# Reading a nanobody interface on a Chloroflexota protein

The target, a VWA domain-containing protein from unclassified Chloroflexota (possibly just one domain of it): MGHPSLGLPPADRTAGHPRAAARLRAERHRLAPLALEASVRLAPAFAARYSEVDMRRFLRDLDRHIEQLARALETDEDGFVTNYGEWLVPVYRRRGVPMRDFIVLLGGLRDAVLTVLPSEDVTVTRRLIERWAGRLKHHGRLPGDHQGNRIVRFFWKGAGFADDSVV

The starting nanobody: EVQLVESGGGLVQAGGSLRLSCAASGFISSFSIMYWYRQAPGKEREWVAAITNGGETYYADSVKGRFTISRDNSKNTVYLQMNSLKPEDTAVYYCNVLNIVSIDGLYKYWGQGTQVTVSS

Backbone model:
Amino acid sequence: MGHPSLGLPPADRTAGHPRAAARLRAERHRLAPLALEASVRLAPAFAARYSEVDMRRFLRDLDRHIEQLARALETDEDGFVTNYGEWLVPVYRRRGVPMRDFIVLLGGLRDAVLTVLPSEDVTVTRRLIERWAGRLKHHGRLPGDHQGNRIVRFFWKGAGFADDSVV
Amino acid sequence: EVQLVESGGGLVQAGGSLRLSCAASGFISSFSIMYWYRQAPGKEREWVAAITNGGETYYADSVKGRFTISRDNSKNTVYLQMNSLKPEDTAVYYCNVLNIVSIDGLYKYWGQGTQVTVSS
């Protein structure tokens, strides 16, 4: 059998991390509670600001975020998680959740997820989550009304970003 | 389902100490976090301290170095040792549990509170 890569275009270039994605999905029923607990450890006053109903919503949100993180890892497409995060900014703001609290949730997600990943996947996953949090810090620095970027929000709604496929 | 009962409040002079207890009955999961909050007259309830099931402790800046939270898991009891008390610490102190059982089971429980009064 010849070496198909020698004279041919490379095969499909999806160089993602499918084992990391599969591990996150296998552990998701435990990861969302663990991520919320880790969020509260990072910022104990966080839980003081939210009702039982709000905290239940965060738990379900983290479950959805884990699936989006798994999709990003599986495909190695840089834009999915950060664009999903940008789409969420006005959603969280309308719920009365400031970006500093969304960043706390991402910190808890990072800490929980890194407990289940093999060492070779840790660096890429940490970077991905921290890029997501970094974009939110920009939104959190805006004075006064933190309504989010209307131009970015318009582009992603019109571009069919994965919000329709996550249902 | 979970009931919380605070005790140990009272009147103390500034500089003095009190130890609060919060006894919990009912199921408390491994993901639970137990809190102390306080509410002074005319003010909003504020967080004071937290302890995880694993014993990690956290404090509001206003009480760091003066208050110590601890727990006895065998008795489902949380304690707040309050030293170097100030008149500003005067409040009703509440115990609270955030209990996370599963993806569908998250609950917050409150006690009825215990009064702490610090005279100048």
């Amino acid at each position: 059998m010849g070496h198909p890569s020698l004279g041919l275009p490379p095969a499909d270039r999806t160089a993602g991390h499918p084992r990391a994605a599969a591990r996150l999905r296998a552990e998701r029923h435990r990861l969302a509670p663990l991520a919320l607990e880790a969020s509260v450890r990072l910022a104990p006053a966080f839980a003081a600001r939210y009702s039982e109903v709000d905290m239940r919503r965060f738990l379900r949100d983290l479950d959805r975020h884990i699936e989006q993180l798994a999709r990003a890892l599986e495909t190695d497409e840089d834009g999915f998680v950060t664009n999903y995060g940008e789409w969420l900014v006005p959603v969280y703001r309308r719920r009365g959740v400031p970006m500093r609290d969304f960043i706390v949730l991402l910190g808890g997600l990072r800490d929980a997820v890194l407990t289940v990943l093999p060492s070779e996947d840790v660096t890429v996953t940490r970077r991905l989550i921290e890029r997501w949090a970094g974009r939110l810090k920009h939104h959190g620095r805006l004075p006064g009304d933190h309504q989010g970027n209307r131009i970015v929000r318009f582009f992603w709604k019109g571009a069919g970003f994965a919000d329709d496929s996550v249902v | 389902e979970v009931q919380l009962v605070e005790s140990g409040g009272g009147l103390v002079q500034a500089g003095g100490s009190l130890r609060l207890s919060c006894a919990a009955s009912g199921f408390i999961s491994s993901f639970s976090i137990m809190y102390w909050y306080r509410q002074a007259p005319g003010k909003e309830r504020e967080w004071v301290a937290a302890i995880t099931n694993g014993g990690e402790t956290y404090y509001a800046d206003s009480v760091k170095g003066r208050f110590t939270i601890s727990r006895d898991n065998s008795k489902n009891t949380v304690y707040l040792q309050m030293n170097s008390l100030k008149p500003e610490d005067t409040a009703v102190y509440y115990c609270n549990v955030l209990n996370i059982v599963s993806i569908d089971g998250l609950y917050k429980y409150w006690g009825q509170g215990t009064q702490v009064t610090v005279s100048s």

The site is mostly helical, running roughly from target Pro33 to Asp63, with a short loop at Tyr50 and Ser51. The nanobody's CDR1 lies over Pro33, Leu34, Val40 and Ala47, while its CDR2 and framework cover Arg41, Pro44, Ala45 and Ala48. CDR3 reaches from Pro33 and Leu36 to the stretch between Ala47 and Asp63. Residues are numbered sequentially along each chain, not by an antibody scheme.

All structures here are modeled, and the effects on binding are estimates that no experiment has tested. Each step modifies the incumbent, the best design so far, and is compared with it.

## 1. Positions 33 and 98

Phenylalanine in place of Ile33, together with serine in place of Leu98, is predicted to weaken binding greatly. The original side chains rest on target Val40 and Met55, respectively, and the variant has no reliable pose. Added bulk at 33 or lost hydrophobic surface at 98 could be responsible, but the pair cannot be separated. Neither is kept.

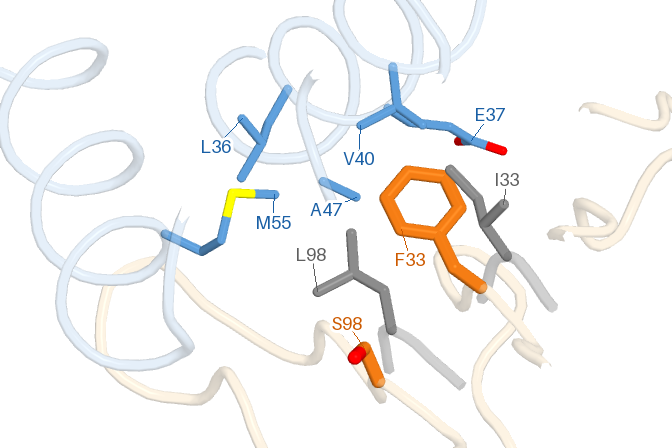
Phe33 and Ser98 near target Val40 and Met55, with old side chains in gray, new ones in orange and target residues in blue. Only one of the repeated predictions is pictured each time, with dashes for its possible hydrogen bonds; only those that persist from model to model count as bonds in the text.

## 2. Position 106

With phenylalanine in place of Leu106, the design ranks far worse. This CDR3 leucine nestles against target Met55, Arg56 and Leu59, and its backbone hydrogen-bonds to Arg56. The variant cannot be placed with confidence, perhaps because a rigid ring fits poorly among those side chains. Leucine stays.

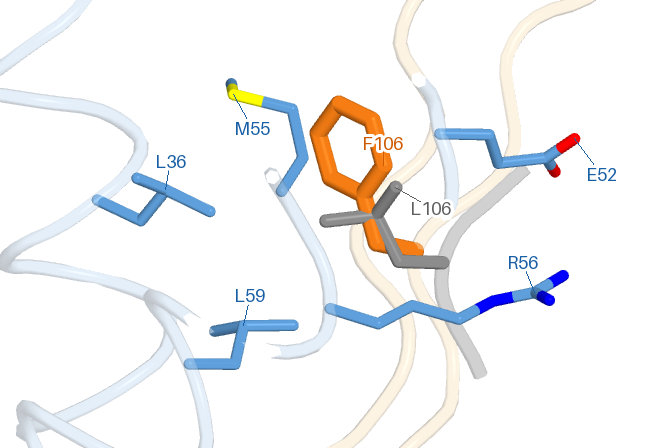
Phenylalanine in place of Leu106, beside target Met55, Arg56 and Leu59.

## 3. Position 103

Valine in place of Ile103 is predicted to be tolerated, with no clear gain. Isoleucine touches target Leu59 and Asp63, whereas the shorter valine retains only Asp63. Binder Ile100 picks up Leu59, which may compensate. The incumbent is unchanged.

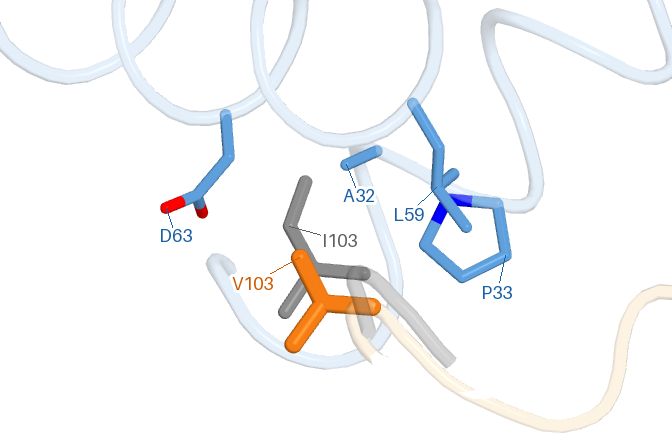
Valine in place of Ile103 near target Leu59 and Asp63, with the old binder laid onto the new pose.

## 4. Positions 103 and 104

Proline in place of Ile103 and glutamate in place of Asp104 are together expected to reduce affinity sharply. No dependable pose emerges to show what becomes of Ile103's packing or of Asp104's salt bridge to target Arg60. Proline restricts the backbone, and glutamate holds the same charge farther out, so either might disturb the loop. Both are dropped.

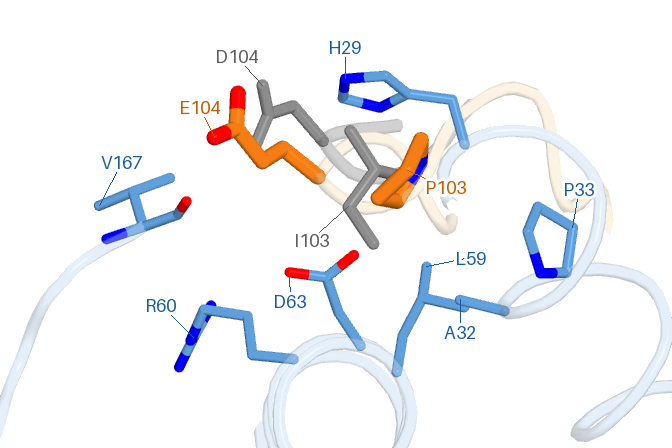
Pro103 and Glu104 with target Leu59, Arg60 and Asp63.

## 5. Position 108

Tyrosine in place of Lys108 ranks about level with the incumbent. Like lysine, it hydrogen-bonds to the backbone of target Ala47 and Tyr50, lies against Glu52 and bonds to that residue through its own backbone. It adds contact with target Ser51, while binder Leu98 loses Met55. A positive charge seems dispensable here when the hydrogen bonds survive. Lysine remains.

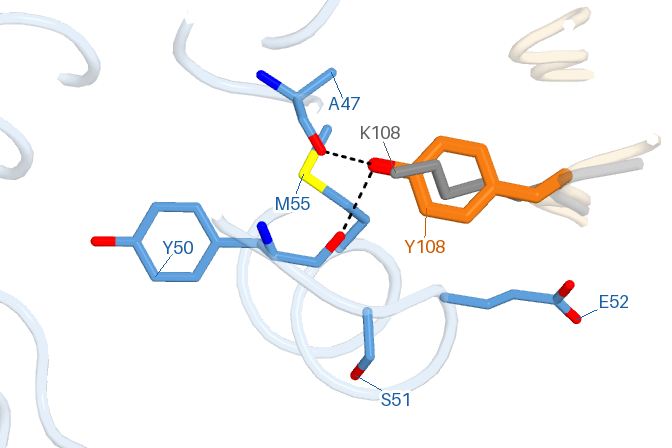
Tyrosine in place of Lys108, among target Ala47, Tyr50, Ser51 and Glu52.

## 6. Position 98

Tyrosine in place of Leu98 is predicted to be severely damaging. Leucine sits against target Met55, and the variant finds no convincing pose. The space may be too tight for a ring tipped with a hydroxyl, which would also need a polar partner if buried. The replacement is discarded.

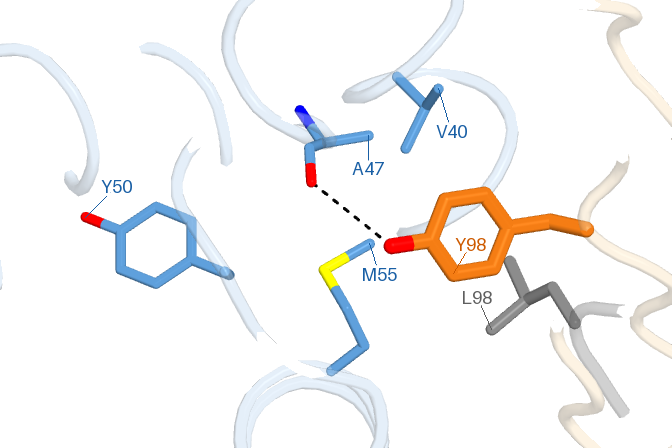
Tyrosine in place of Leu98, near target Val40, Ala47 and Met55.

## 7. Position 102

The design ranks worse with tyrosine in place of Ser102. Serine only grazes target Pro33 and Leu59, and the much larger tyrosine does no more. Meanwhile, binder Phe31 loses its contact with Pro33, suggesting that the added bulk unsettles a neighbor without earning anything itself. Serine is retained.

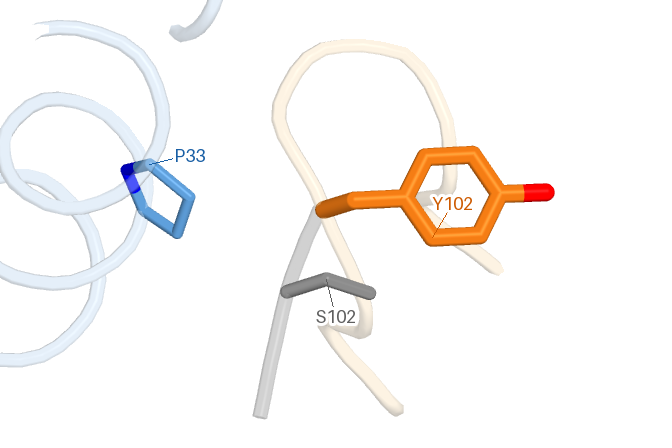
Tyrosine in place of Ser102, beside target Pro33.

## 8. Positions 30 and 100

Combining tyrosine in place of Ser30 with asparagine in place of Ile100 is predicted to diminish binding greatly. Ser30 has no consistent partner, whereas Ile100 covers target Pro33 and Leu36. A polar amide on that hydrophobic patch is a plausible cause, but the pose is uncertain and neither replacement is isolated. Neither goes forward.

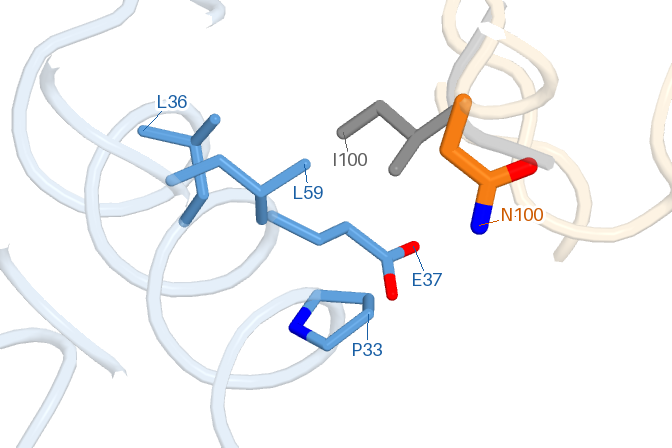
Asparagine in place of Ile100 near target Pro33 and Leu36, with the variant laid onto the earlier design's pose.

## 9. Position 98

Phenylalanine in place of Leu98 is expected to reduce affinity. The ring keeps target Met55 and reaches Val40 as well. Elsewhere, however, binder Tyr35 loses target Ala47, and binder Thr52 and Glu56 lose their packing and salt bridge, respectively, with target Arg41. As with tyrosine, the ring may be too bulky, gaining local contact while displacing other parts of the nanobody. Leucine holds its place.

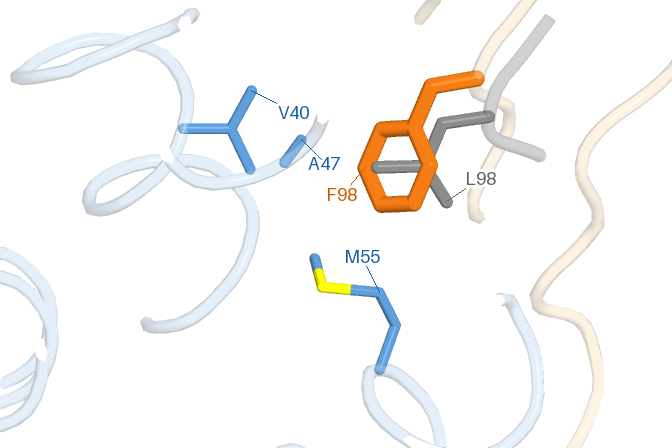
Phenylalanine in place of Leu98, with target Val40, Ala47 and Met55.

## 10. Position 35

Arginine in place of Tyr35 ranks far worse. The CDR1 tyrosine leans on target Ala47, and the variant has no trustworthy pose. A long, charged side chain is probably a poor substitute for a ring on this largely nonpolar surface. Tyrosine stays.

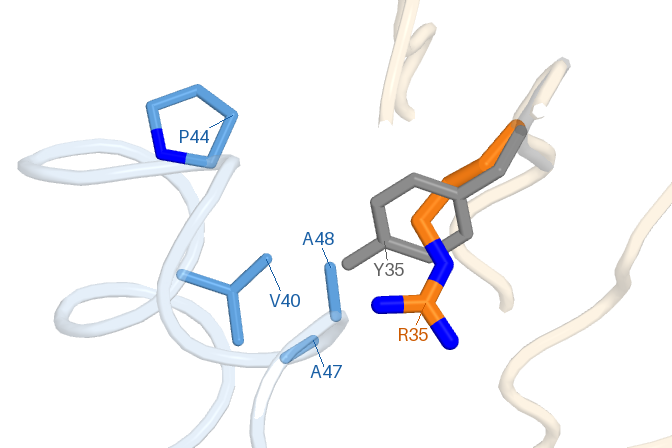
Arginine in place of Tyr35 near target Val40, Pro44 and Ala47, with the variant laid onto the earlier design's pose.

## 11. Positions 31 and 98

Leucine in place of Phe31, paired with alanine in place of Leu98, is predicted to be highly damaging. Both shrink side chains that touch the target, Phe31 at Pro33 and Leu34, and Leu98 at Met55. The pose becomes unreliable. Like step 1, this puts a small residue at 98, but the second replacement again prevents assigning blame. The pair is set aside.

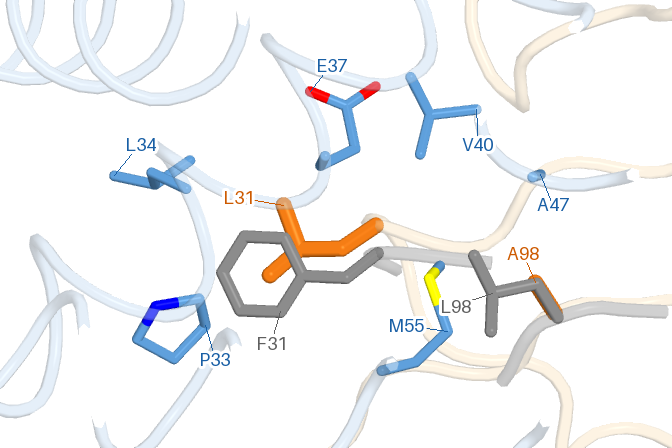
Leu31 and Ala98 with target Pro33, Leu34 and Met55.

## 12. Position 103

Glutamate in place of Ile103 is predicted to weaken binding drastically. No confident pose results. The position faces target Leu59 and Asp63, so a carboxylate would probably offer little to the first and repel the second. That reading fits the tolerance of uncharged, hydrophobic valine. Isoleucine remains.

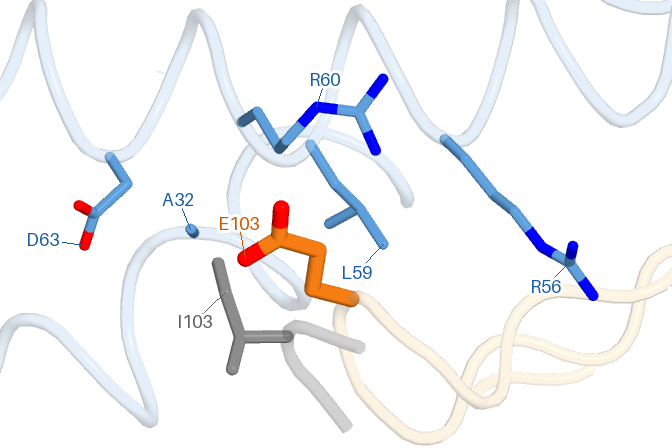
Glutamate in place of Ile103, near target Leu59, Arg60 and Asp63.

## 13. Position 100

Leucine in place of Ile100 ranks far worse, and the variant lacks a credible pose. The two residues have the same formula and similar hydrophobicity, but isoleucine branches closer to the backbone. That shape may matter for fitting target Pro33 and Leu36, or for holding CDR3 in position. The incumbent stands.

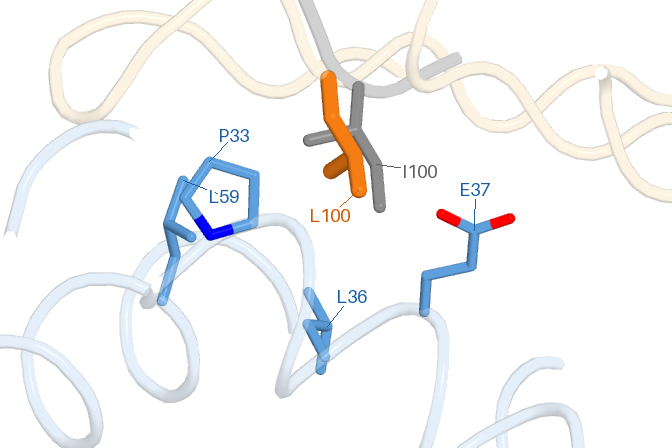
Leucine in place of Ile100, beside target Pro33, Leu36 and Leu59.

## 14. Position 58

Phenylalanine in place of Tyr58 is predicted to boost binding. Both rings lie against target Arg41 and Pro44, so the contacts do not explain the gain. Possibly the hydroxyl gives up water on binding without finding a good partner. This variant becomes the incumbent.

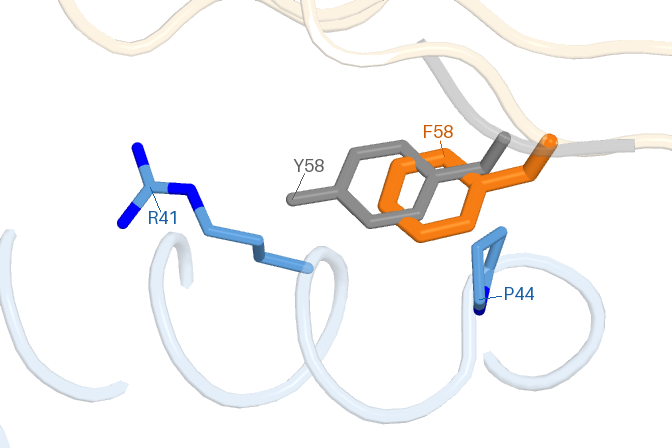
Phenylalanine in place of Tyr58, against target Arg41 and Pro44.

## 15. Position 52

Serine in place of Thr52 is expected to enhance affinity. In the incumbent, threonine only brushes target Arg41, whereas serine settles against it. Binder Ile33 also gains target Glu37, and binder Tyr35 gains Val40. Removing a methyl group may let the surfaces sit closer. Ser52 is carried forward with Phe58.

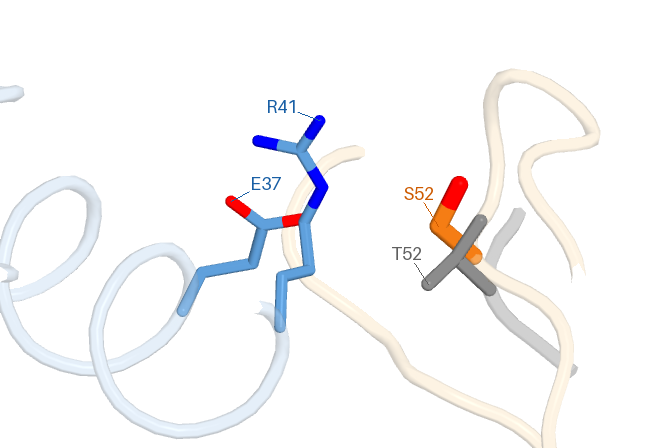
Serine in place of Thr52, with target Glu37 and Arg41.

## 16. Positions 35 and 52

Glutamine in place of Tyr35, along with proline in place of Ser52, is predicted to diminish binding sharply. Tyrosine now covers target Val40, Pro44 and Ala47 and hydrogen-bonds to the Pro44 backbone, while glutamine hardly reaches any of them. Proline keeps contact with target Arg41, but binder Glu56 loses its salt bridge there and binder Phe31 loses target Glu37. Binder Tyr107 gains target Arg56. Losing the ring is a likely cost, consistent with step 10, though proline may contribute. Neither is adopted.

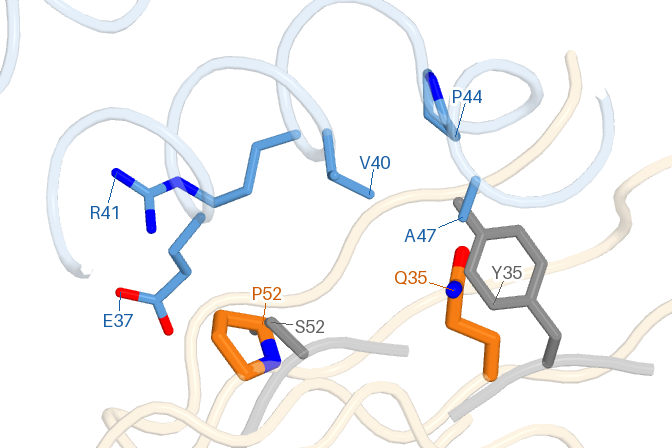
Gln35 and Pro52 with target Val40, Arg41, Pro44 and Ala47.

## 17. Position 33

With threonine in place of Ile33, the design ranks far worse. Isoleucine's packing on target Glu37 and Val40 gives way to a hydrogen bond with Glu37. Binder Phe31, Tyr35 and Trp47 also lose target Glu37, Ala47 and Ala45, respectively. An added polar bond apparently cannot repay the lost hydrophobic coverage. Isoleucine is retained.

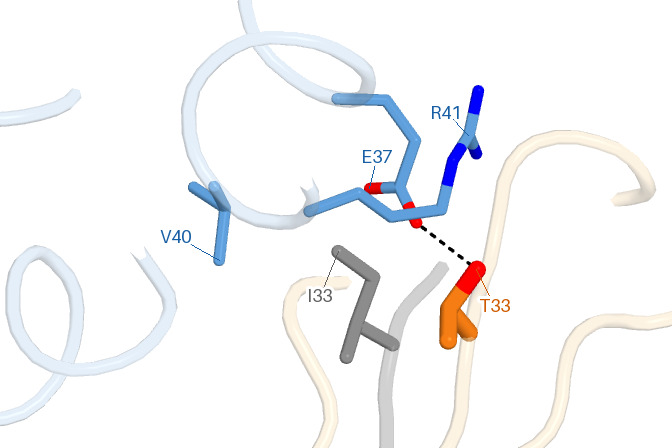
Threonine in place of Ile33, near target Glu37, Val40 and Arg41.

## 18. Positions 31 and 33

Leucine in place of Phe31, together with phenylalanine in place of Ile33, is predicted to strengthen binding. Leu31 keeps target Pro33 and Glu37 but gives up Leu34, while Phe33 spans Glu37 and Val40 and extends to Arg41. Binder Trp47 gains target Ala48, although binder Tyr35, Ser52 and Ile100 lose target Val40, Arg41 and Leu59, respectively.

The smaller residue may make room for the larger, but neither can be credited alone. Each appeared earlier beside a shortened residue 98, which points to the loss of Leu98 as the likely trouble in steps 1 and 11. Both are kept.

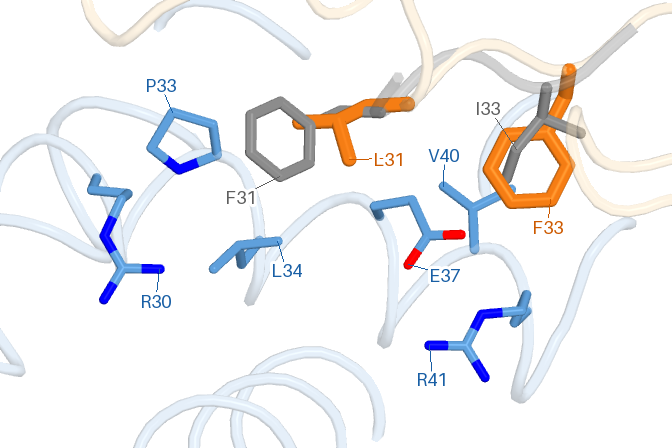
Leu31 and Phe33 with target Pro33, Leu34, Glu37, Val40 and Arg41.

## The resulting design

The best design overall comes from step 18: EVQLVESGGGLVQAGGSLRLSCAASGFISSLSFMYWYRQAPGKEREWVAAISNGGETFYADSVKGRFTISRDNSKNTVYLQMNSLKPEDTAVYYCNVLNIVSIDGLYKYWGQGTQVTVSS

It carries Leu31, Phe33, Ser52 and Phe58, has a confidently modeled interface and ranks far better than the starting nanobody.

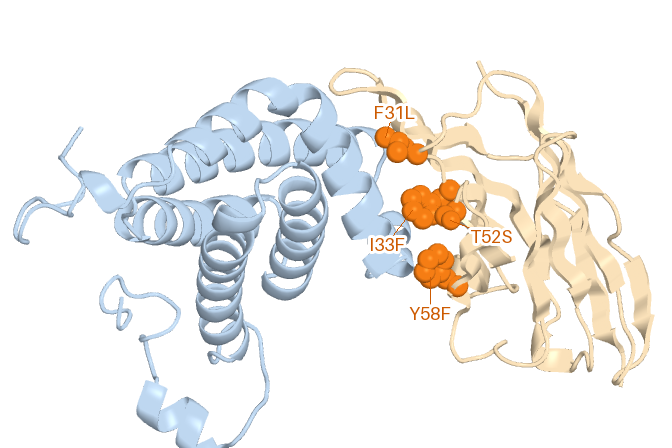
The whole final complex, with the target in pale blue, the binder in pale orange and side chains that differ from the start as orange spheres.

## What the predictions favor

The predictions favor closely fitted hydrophobic side chains in CDR3: Leu98 against target Val40 and Met55, Ile100 against Pro33 and Leu36, and Leu106 against Met55, Arg56 and Leu59. Position 103 takes isoleucine or valine beside target Leu59 and Asp63. Binder Asp104 supplies a salt bridge to target Arg60, and either lysine or tyrosine at 108 can bond to the backbone of target Ala47 and Tyr50.

Across target Pro33 to Ala48, the preferred arrangement pairs binder Leu31 with Phe33, keeps Tyr35 at target Pro44, and combines a small Ser52 with a Phe58 ring on target Arg41 and Pro44. Framework Tyr37 and Trp47, never varied here, cover the alanine-rich end of that patch.

The predictions argue against rings at binder positions 98, 102 and 106, charge at 35 or 103, and trading hydrophobic packing at 33 for a hydrogen bond. Shrinking Leu98 also looks risky, and at position 100 even leucine is predicted to be a poor stand-in for isoleucine.